# Editing a nanobody against an HPr family phosphocarrier protein

Our target was an HPr family phosphocarrier protein from Bacillota.

Target sequence: MKEKKIRFRHIEEMKDFVSAACRCEFDIDIISDRLVVDGKSILGVLSLNCDKELHVKYDGTEPYFEEMLGKYAVA

Starting nanobody, numbered sequentially rather than by an antibody scheme: DVQLVESGGGLVQAGGSLRLSCAASGFTFKIRIIYWGRQAPGKGREWVSFILDEDAVIAYASSVKGRFTISRDNAKNTLYLQMNNLKPEDTALYYCAKPFRRGGRFRDSWGQGTQVTVSS

Modelled complex:
């Protein structure tokens, strides 16, 4: 199980995230406080707050997705 | 409970047009954030277009922008997708989806879909 911390700054990043997540064969969860959101759900991801630290959990490897996560990564 | 039933798919030649409908039944649908998605054979899901907040925000995937138009008729509780200048790459099962929350998890609930096949 991999976990990354990310933050979305703009709605366009959210849309790009969902597009990349949908290409993965594995499930992707985004945790915001107490809410778990399906990372493949455009409506779910768009309901998240911009500029808030989020945790992305997934159990698999997809180079395209890992590259995209690096763009949104938080230390 | 809201049920979503897609219709309007079919076989069309490249360059043609189709209009998809998503009829929602159950509770009043007026304000829902819903979207069109599609899944091509052997590929993952892809969001296509959505409307938020009384049509305040309308968005399209880059692959369909300028060719597809999403609209909503609240009186008929129906979401539409007008697809023009269709390409073979648009061949997919098209579905509409709405949010579904259960046990602190947020995911989508979608209908059975309607098949769109675009021949070259």
């Amino acid at each position: 199980m991999k976990e990354k911390k990310i933050r979305f700054r703009h709605i366009e990043e959210m849309k790009d995230f969902v597009s990349a997540a949908c290409r993965c064969e594995f499930d992707i969860d985004i945790i915001s406080d107490r809410l778990v959101v399906d990372g493949k759900s455009i409506l779910g991801v768009l309901s998240l707050n911009c500029d808030k630290e989020l945790h992305v959990k997934y159990d698999g490897t997809e180079p395209y997705f890992e590259e995209m996560l690096g763009k949104y990564a938080v230390a | 409970d809201v049920q979503l039933v897609e219709s309007g798919g079919g076989l069309v030649q490249a360059g043609g047009s189709l209009r998809l409908s998503c009829a929602a039944s159950g509770f009043t649908f007026k304000i829902r954030i819903i979207y069109w998605g599609r899944q091509a054979p052997g590929k993952g899901r892809e969001w296509v277009s959505f409307i938020l907040d009384e049509d305040a925000v309308i968005a399209y995937a880059s692959s369909v922008k300028g060719r597809f138009t999403i609209s909503r008729d609240n009186a008929k509780n129906t979401l539409y997708l007008q697809m023009n200048n269709l390409k073979p790459e648009d061949t997919a099962l098209y579905y509409c989806a709405k949010p579904f929350r259960r046990g602190g998890r947020f995911r989508d609930s979608w209908g059975q879909g309607t098949q769109v096949t675009v021949s070259s």

Every structure and every effect on binding described here came from computation, not experiment.

## 1. I34M+F106I

Carrying I34M+F106I, the binder formed a weaker predicted interaction than the starting design, our first template. Binder I34, in CDR1, had only grazed target L43. F106, in CDR3, had made backbone hydrogen bonds with target V36 and D38 while packing against V37, L43 and G44. The mutant could not be placed reliably, so we could blame neither edit, and the template stayed.

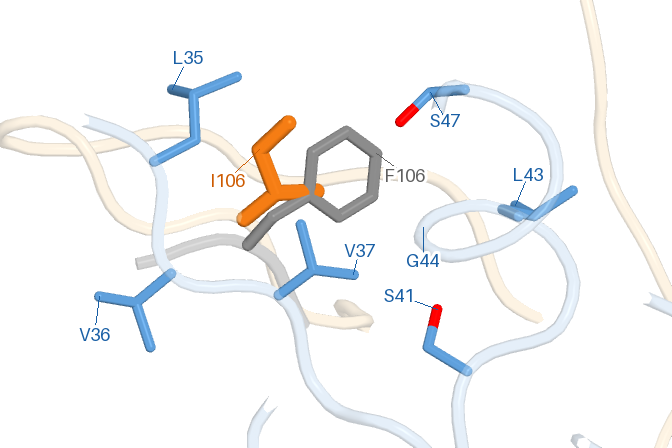
F106I near target V36, V37, L43 and G44, with the old side chain gray, the new one orange and target residues blue. Dashes in these pictures mark polar contacts in a single prediction; a bond that most other predictions lack is treated as absent in the text.

## 2. I33N+G104N

Set against the template, the I33N+G104N mutant showed superior predicted binding and became the new template. Binder N104 kept glycine's backbone pairing with target V36 and added a hydrogen bond to the backbone of target R34. Around target L43, binder N33 made lighter contact than isoleucine had, F106 lost its packing, and F50 gained some. The added hydrogen bond may have helped, but the edits were never separated.

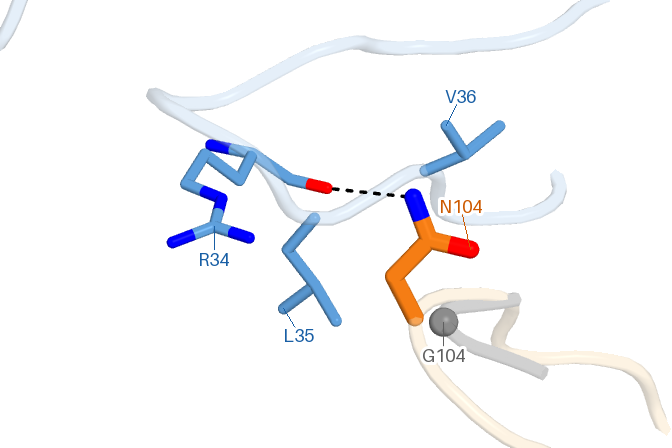
G104N beside target R34, L35 and V36.

## 3. P99L+R107S

Introducing P99L+R107S increased the predicted affinity, and both edits were carried forward. Binder L99 kept proline's packing against target L43 and also reached G44. R107S gave up a salt bridge to target D29, leaving a serine that merely brushed target D38 and S41. Binder N104 gained contact with target L35, while F50 let go of target L43. Notice that a salt bridge was expendable, perhaps because binder R105 also paired with D29.

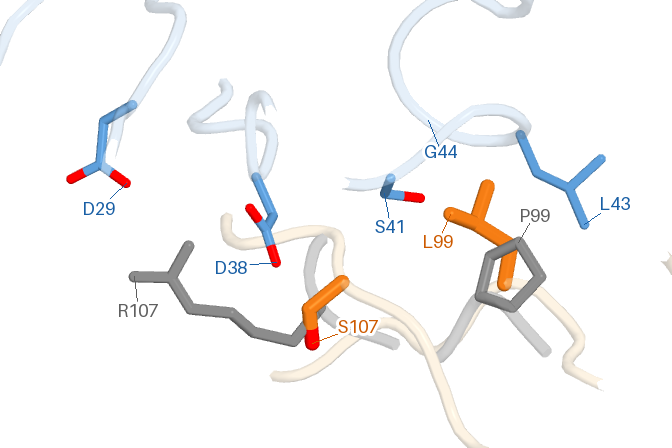
P99L+R107S with target D29, D38, S41, L43 and G44.

## 4. F50R+R105F

Relative to the template, F50R+R105F was predicted to strongly disfavor complex formation, and was discarded. Binder F50, in CDR2, had rested against the target's helical residues K15, I42 and L46, and R105 had paired with target D29. No trustworthy pose emerged. Plausibly, a positive charge suited that greasy, lysine-flanked patch poorly, and phenylalanine could not replace a salt bridge.

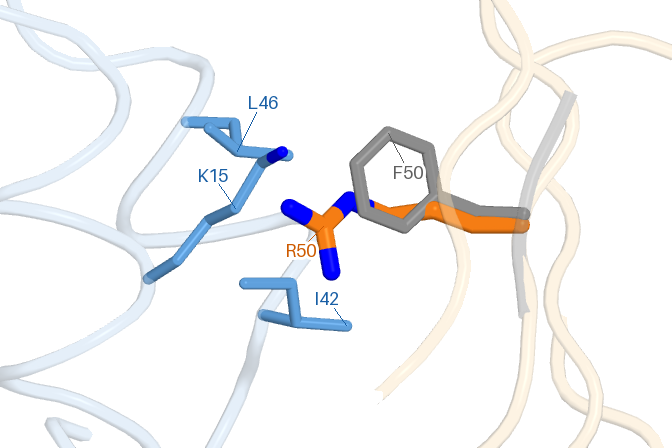
F50R laid onto the earlier design's pose, near target K15, I42 and L46.

## 5. F50L+A97D

For F50L+A97D, predicted affinity was severely compromised, so the template stood. Binder L50 retained target I42 but lost K15 and L46, suggesting that leucine could not span what the ring had covered. Binder position 97 skimmed target L43 before and after, although putting a charge near that leucine may have carried its own cost.

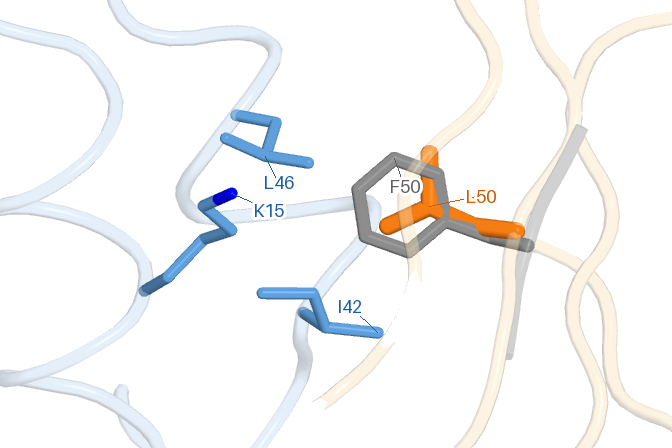
F50L with target K15, I42 and L46.

## 6. Y35H+L52G

When Y35H+L52G was introduced, the computed verdict for binding was impairment, and neither edit was kept. Binder Y35 had covered target I42 and L43, whereas the smaller histidine held only I42. G52 lost leucine's faint contact with target L43 and L46. Either edit could have mattered by leaving this hydrophobic surface less covered.

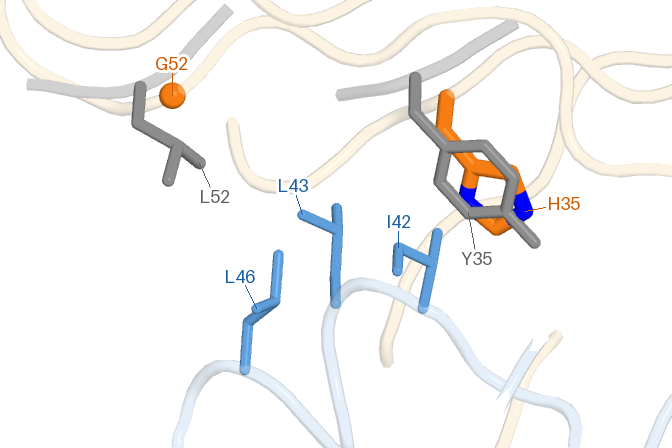
Y35H+L52G beside target I42, L43 and L46.

## 7. L99V+R101L

With L99V+R101L, the binder's modelled interaction was weaker than the template's, and the mutant was dropped. The shorter V99 still met target L43 but no longer G44. Binder position 101 stayed marginal to target L35, while N104 lost its packing there. We might suspect the thinner packing overall, without knowing which edit was responsible.

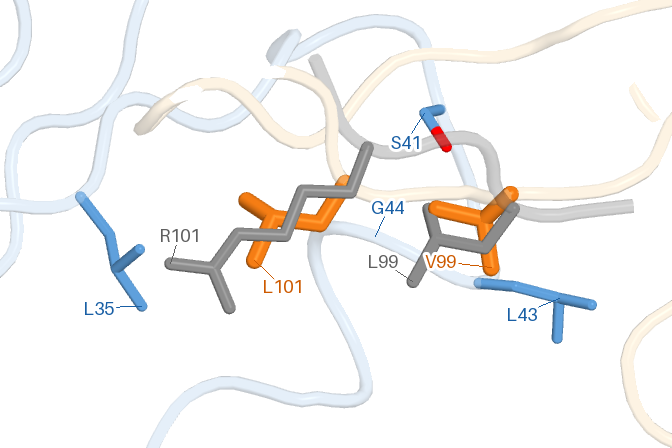
L99V+R101L with target L35, S41, L43 and G44.

## 8. Y35I+R105I

Compared with the template, Y35I+R105I was far inferior in predicted binding and went no further. Binder I35 still lay against target I42 and L43, but I105 lost the salt bridge to target D29 and most of the contact with V36. Binder N104 picked up packing with target R34, and L99 lost target G44. The missing charge was one suspect, the missing aromatic ring another.

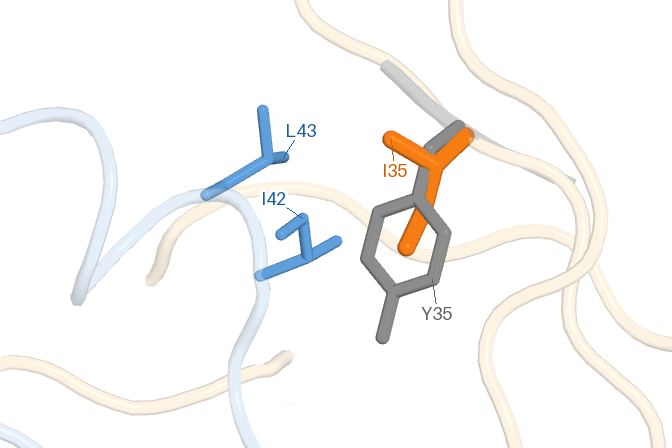
Y35I against target I42 and L43.

## 9. Y35T+A59L

Introducing Y35T+A59L sharply decreased the predicted affinity, leaving the template in place. Binder T35 still touched target I42 and L43. L59 reached target I11, where alanine had only grazed target K15, and binder L99 again lost target G44. These contacts hardly explained so large a drop, though threonine may have filled the space less well than tyrosine.

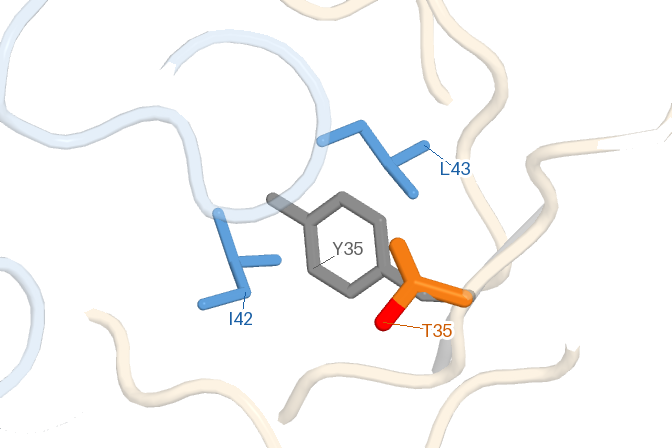
Y35T against target I42 and L43.

## 10. N104D+F106M

Relative to the template, N104D+F106M seemed to leave predicted complex formation essentially unaffected, and was not adopted. Binder D104 packed against target R34, giving up the hydrogen bond to its backbone and the contact with target L35. M106 lay against target L35 and V37, just as phenylalanine had. Both positions preserved their backbone bonds to the target strand, which may explain the tolerance.

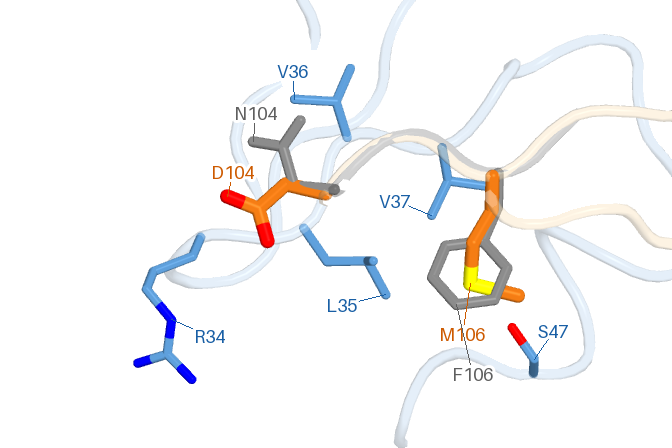
N104D+F106M along target R34, L35, V36 and V37.

## 11. R101I+F106I

Predicted affinity for R101I+F106I was improved, giving us a new template. Binder I101 had no lasting target contact, where arginine had brushed target L35. I106 kept the backbone bonds and the packing against target V37 but lost L35, and binder L99 lost target G44. The contacts therefore did not explain the gain. Recall that F106I had also been in the first mutant, which fared worse with another partner edit and another template.

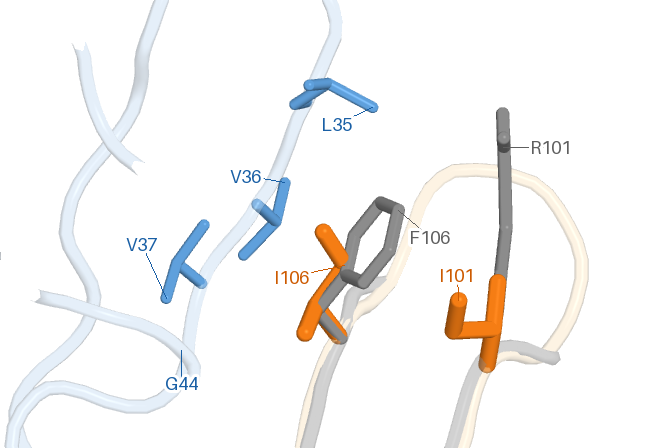
R101I+F106I with target L35, V36, V37 and G44.

## 12. R32D+I106N

Once R32D+I106N went in, the prediction for binding was severe impairment, and the pair was rejected. Binder D32 lost arginine's slight touch on target L43, while N106 retained both the backbone bonds and contact with target V37. Binder R45 and L99 gained target K40 and G44, respectively, and F50 lost target K15. A polar amide against valine may have been costly, as may the charge reversal at binder position 32.

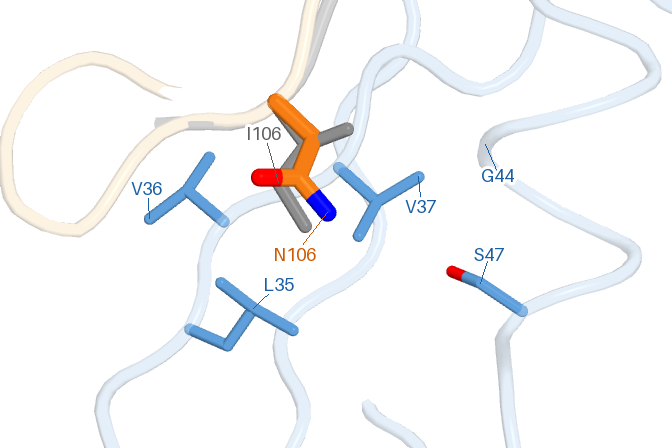
I106N near target L35, V36, V37, G44 and S47.

## 13. I34M

Carrying I34M, the binder formed a stronger predicted interaction than the template, and replaced it. Here we could credit a single edit. Methionine, like isoleucine, scarcely reached target L43, but binder N33 now packed against that leucine, and binder R45 against target K40. The benefit was probably indirect, perhaps a small adjustment in how the nanobody sat. Both edits of the first mutant were now in the template, suggesting that their effects depended on the surrounding sequence.

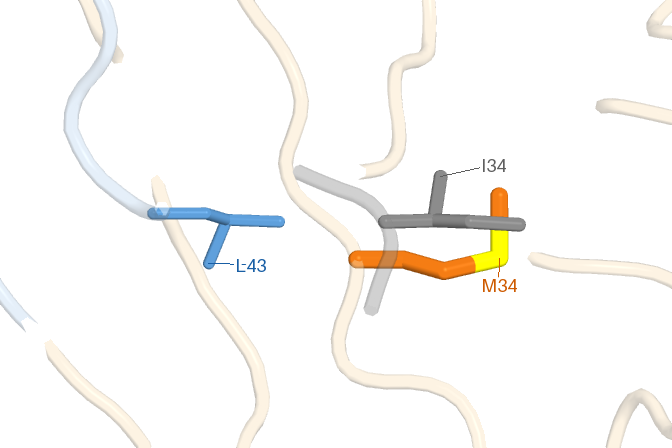
I34M near target L43.

## 14. L52S+S107H

The L52S+S107H mutant, set against the template, was far inferior in computed binding and was set aside. Binder L52 had only skirted target L43 and L46, as S107 had target D38 and S41. With such light contacts beforehand and no dependable pose afterward, the cause remained open.

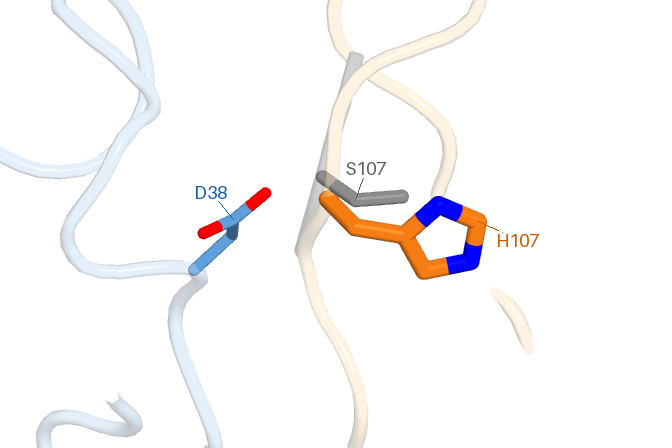
S107H beside target D38.

## 15. D108R

Introducing D108R greatly decreased the expected affinity, so the template was retained. Binder D108 had sat against target S41 and hydrogen-bonded to it, and the mutant had no credible placement. Arginine is longer, oppositely charged and a hydrogen-bond donor, so it probably could not stand in for a compact acceptor. This time the loss belonged to one edit.

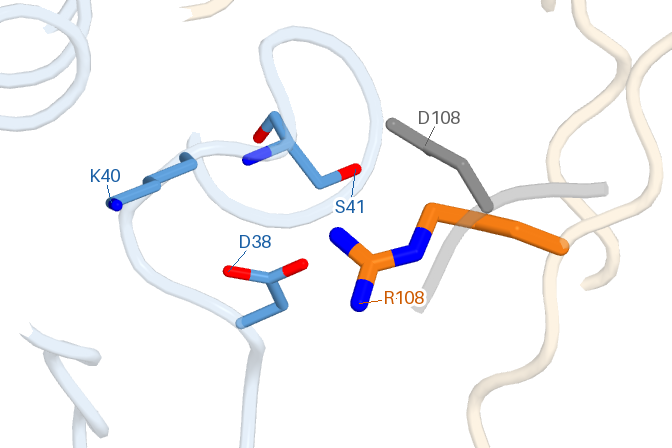
D108R laid onto the earlier design's pose, near target D38, K40 and S41.

## 16. R105G+I106L

Relative to the template, R105G+I106L appeared to disfavor modelled complex formation and was not kept. Binder G105 lost the salt bridge to target D29 and only grazed V36. L106 preserved the backbone bonds and packing against target V37, while binder S107 gained contact with target D38. The lost charge pair seemed the likelier cause, though it was not tested alone.

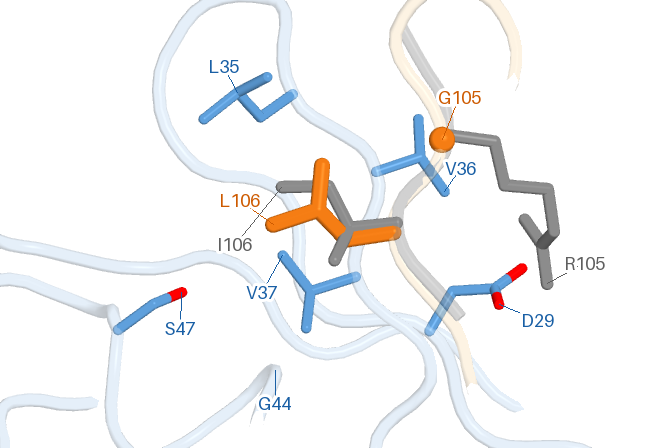
R105G+I106L with target D29, L35, V36 and V37.

## 17. L99R+R105T

For L99R+R105T, predicted affinity was badly compromised, and the template remained. Binder L99 had leaned on target L43, and R105 had paired with target D29. The mutant's pose was too uncertain to read, but we could infer possible penalties: a charge beside a hydrophobic residue, and a threonine unable to form the salt bridge.

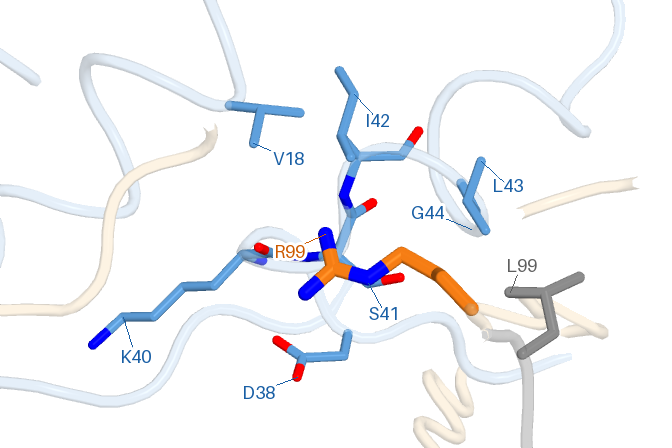
L99R laid onto the earlier design's pose, near target S41, I42, L43 and G44.

## 18. L99M

When L99M was introduced, the computed verdict for binding was essentially no change, and leucine stayed. Binder M99 packed against target L43 as leucine had, suggesting that another nonpolar side chain of similar size could do the same job.

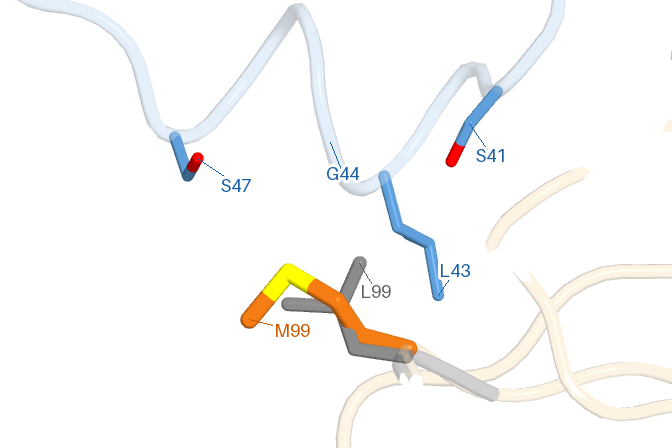
L99M with target S41, L43, G44 and S47.

## What the predictions favored

The best design was mutant 13, which carried I33N+I34M+P99L+R101I+G104N+F106I+R107S. Its predicted binding was far better than the starting nanobody's, and its interface was modelled with confidence.

Final sequence: DVQLVESGGGLVQAGGSLRLSCAASGFTFKIRNMYWGRQAPGKGREWVSFILDEDAVIAYASSVKGRFTISRDNAKNTLYLQMNNLKPEDTALYYCAKLFIRGNRISDSWGQGTQVTVSS

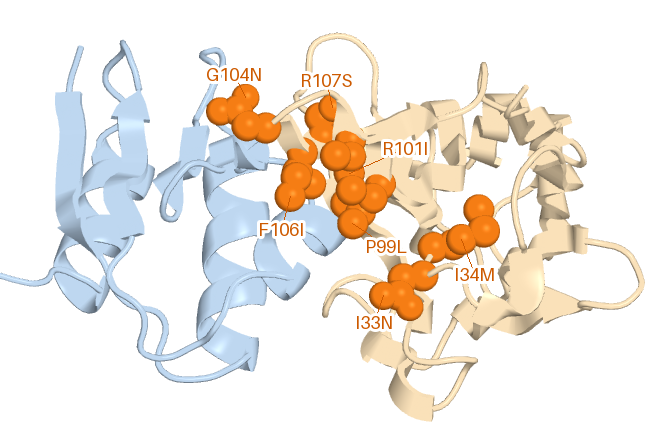
The whole final complex, with the target pale blue, the binder pale orange and side chains that differ from the start as orange spheres.

So what did this target want? First, the predictions favored broad cover over target I42, L43 and L46, supplied by aromatic binder residues Y35 and F50, with leucine or methionine at 99. Methionine at binder position 34 helped, apparently indirectly. The framework took part too, although it was never edited: binder W47 packed against target K15, V18 and I42 and hydrogen-bonded to S19, while binder R45 met target C22 and K40 and formed a salt bridge with D38.

Second, they favored a CDR3 whose backbone at 104 and 106 paired with the target strand at V36 and D38. Asparagine served at 104, and nonpolar phenylalanine, methionine or isoleucine could serve at 106, depending on context. Alongside these, the best designs kept positive R105 for target D29 and the short, acidic D108 for target S41.

The clearest thing to avoid was arginine at binder position 108. More tentatively, because those edits came in pairs, the predictions argued against shrinking the binder's aromatics at 35 and 50, removing the charge at 105, placing a polar side chain at 106, or bringing new charges up to the target's hydrophobic patch.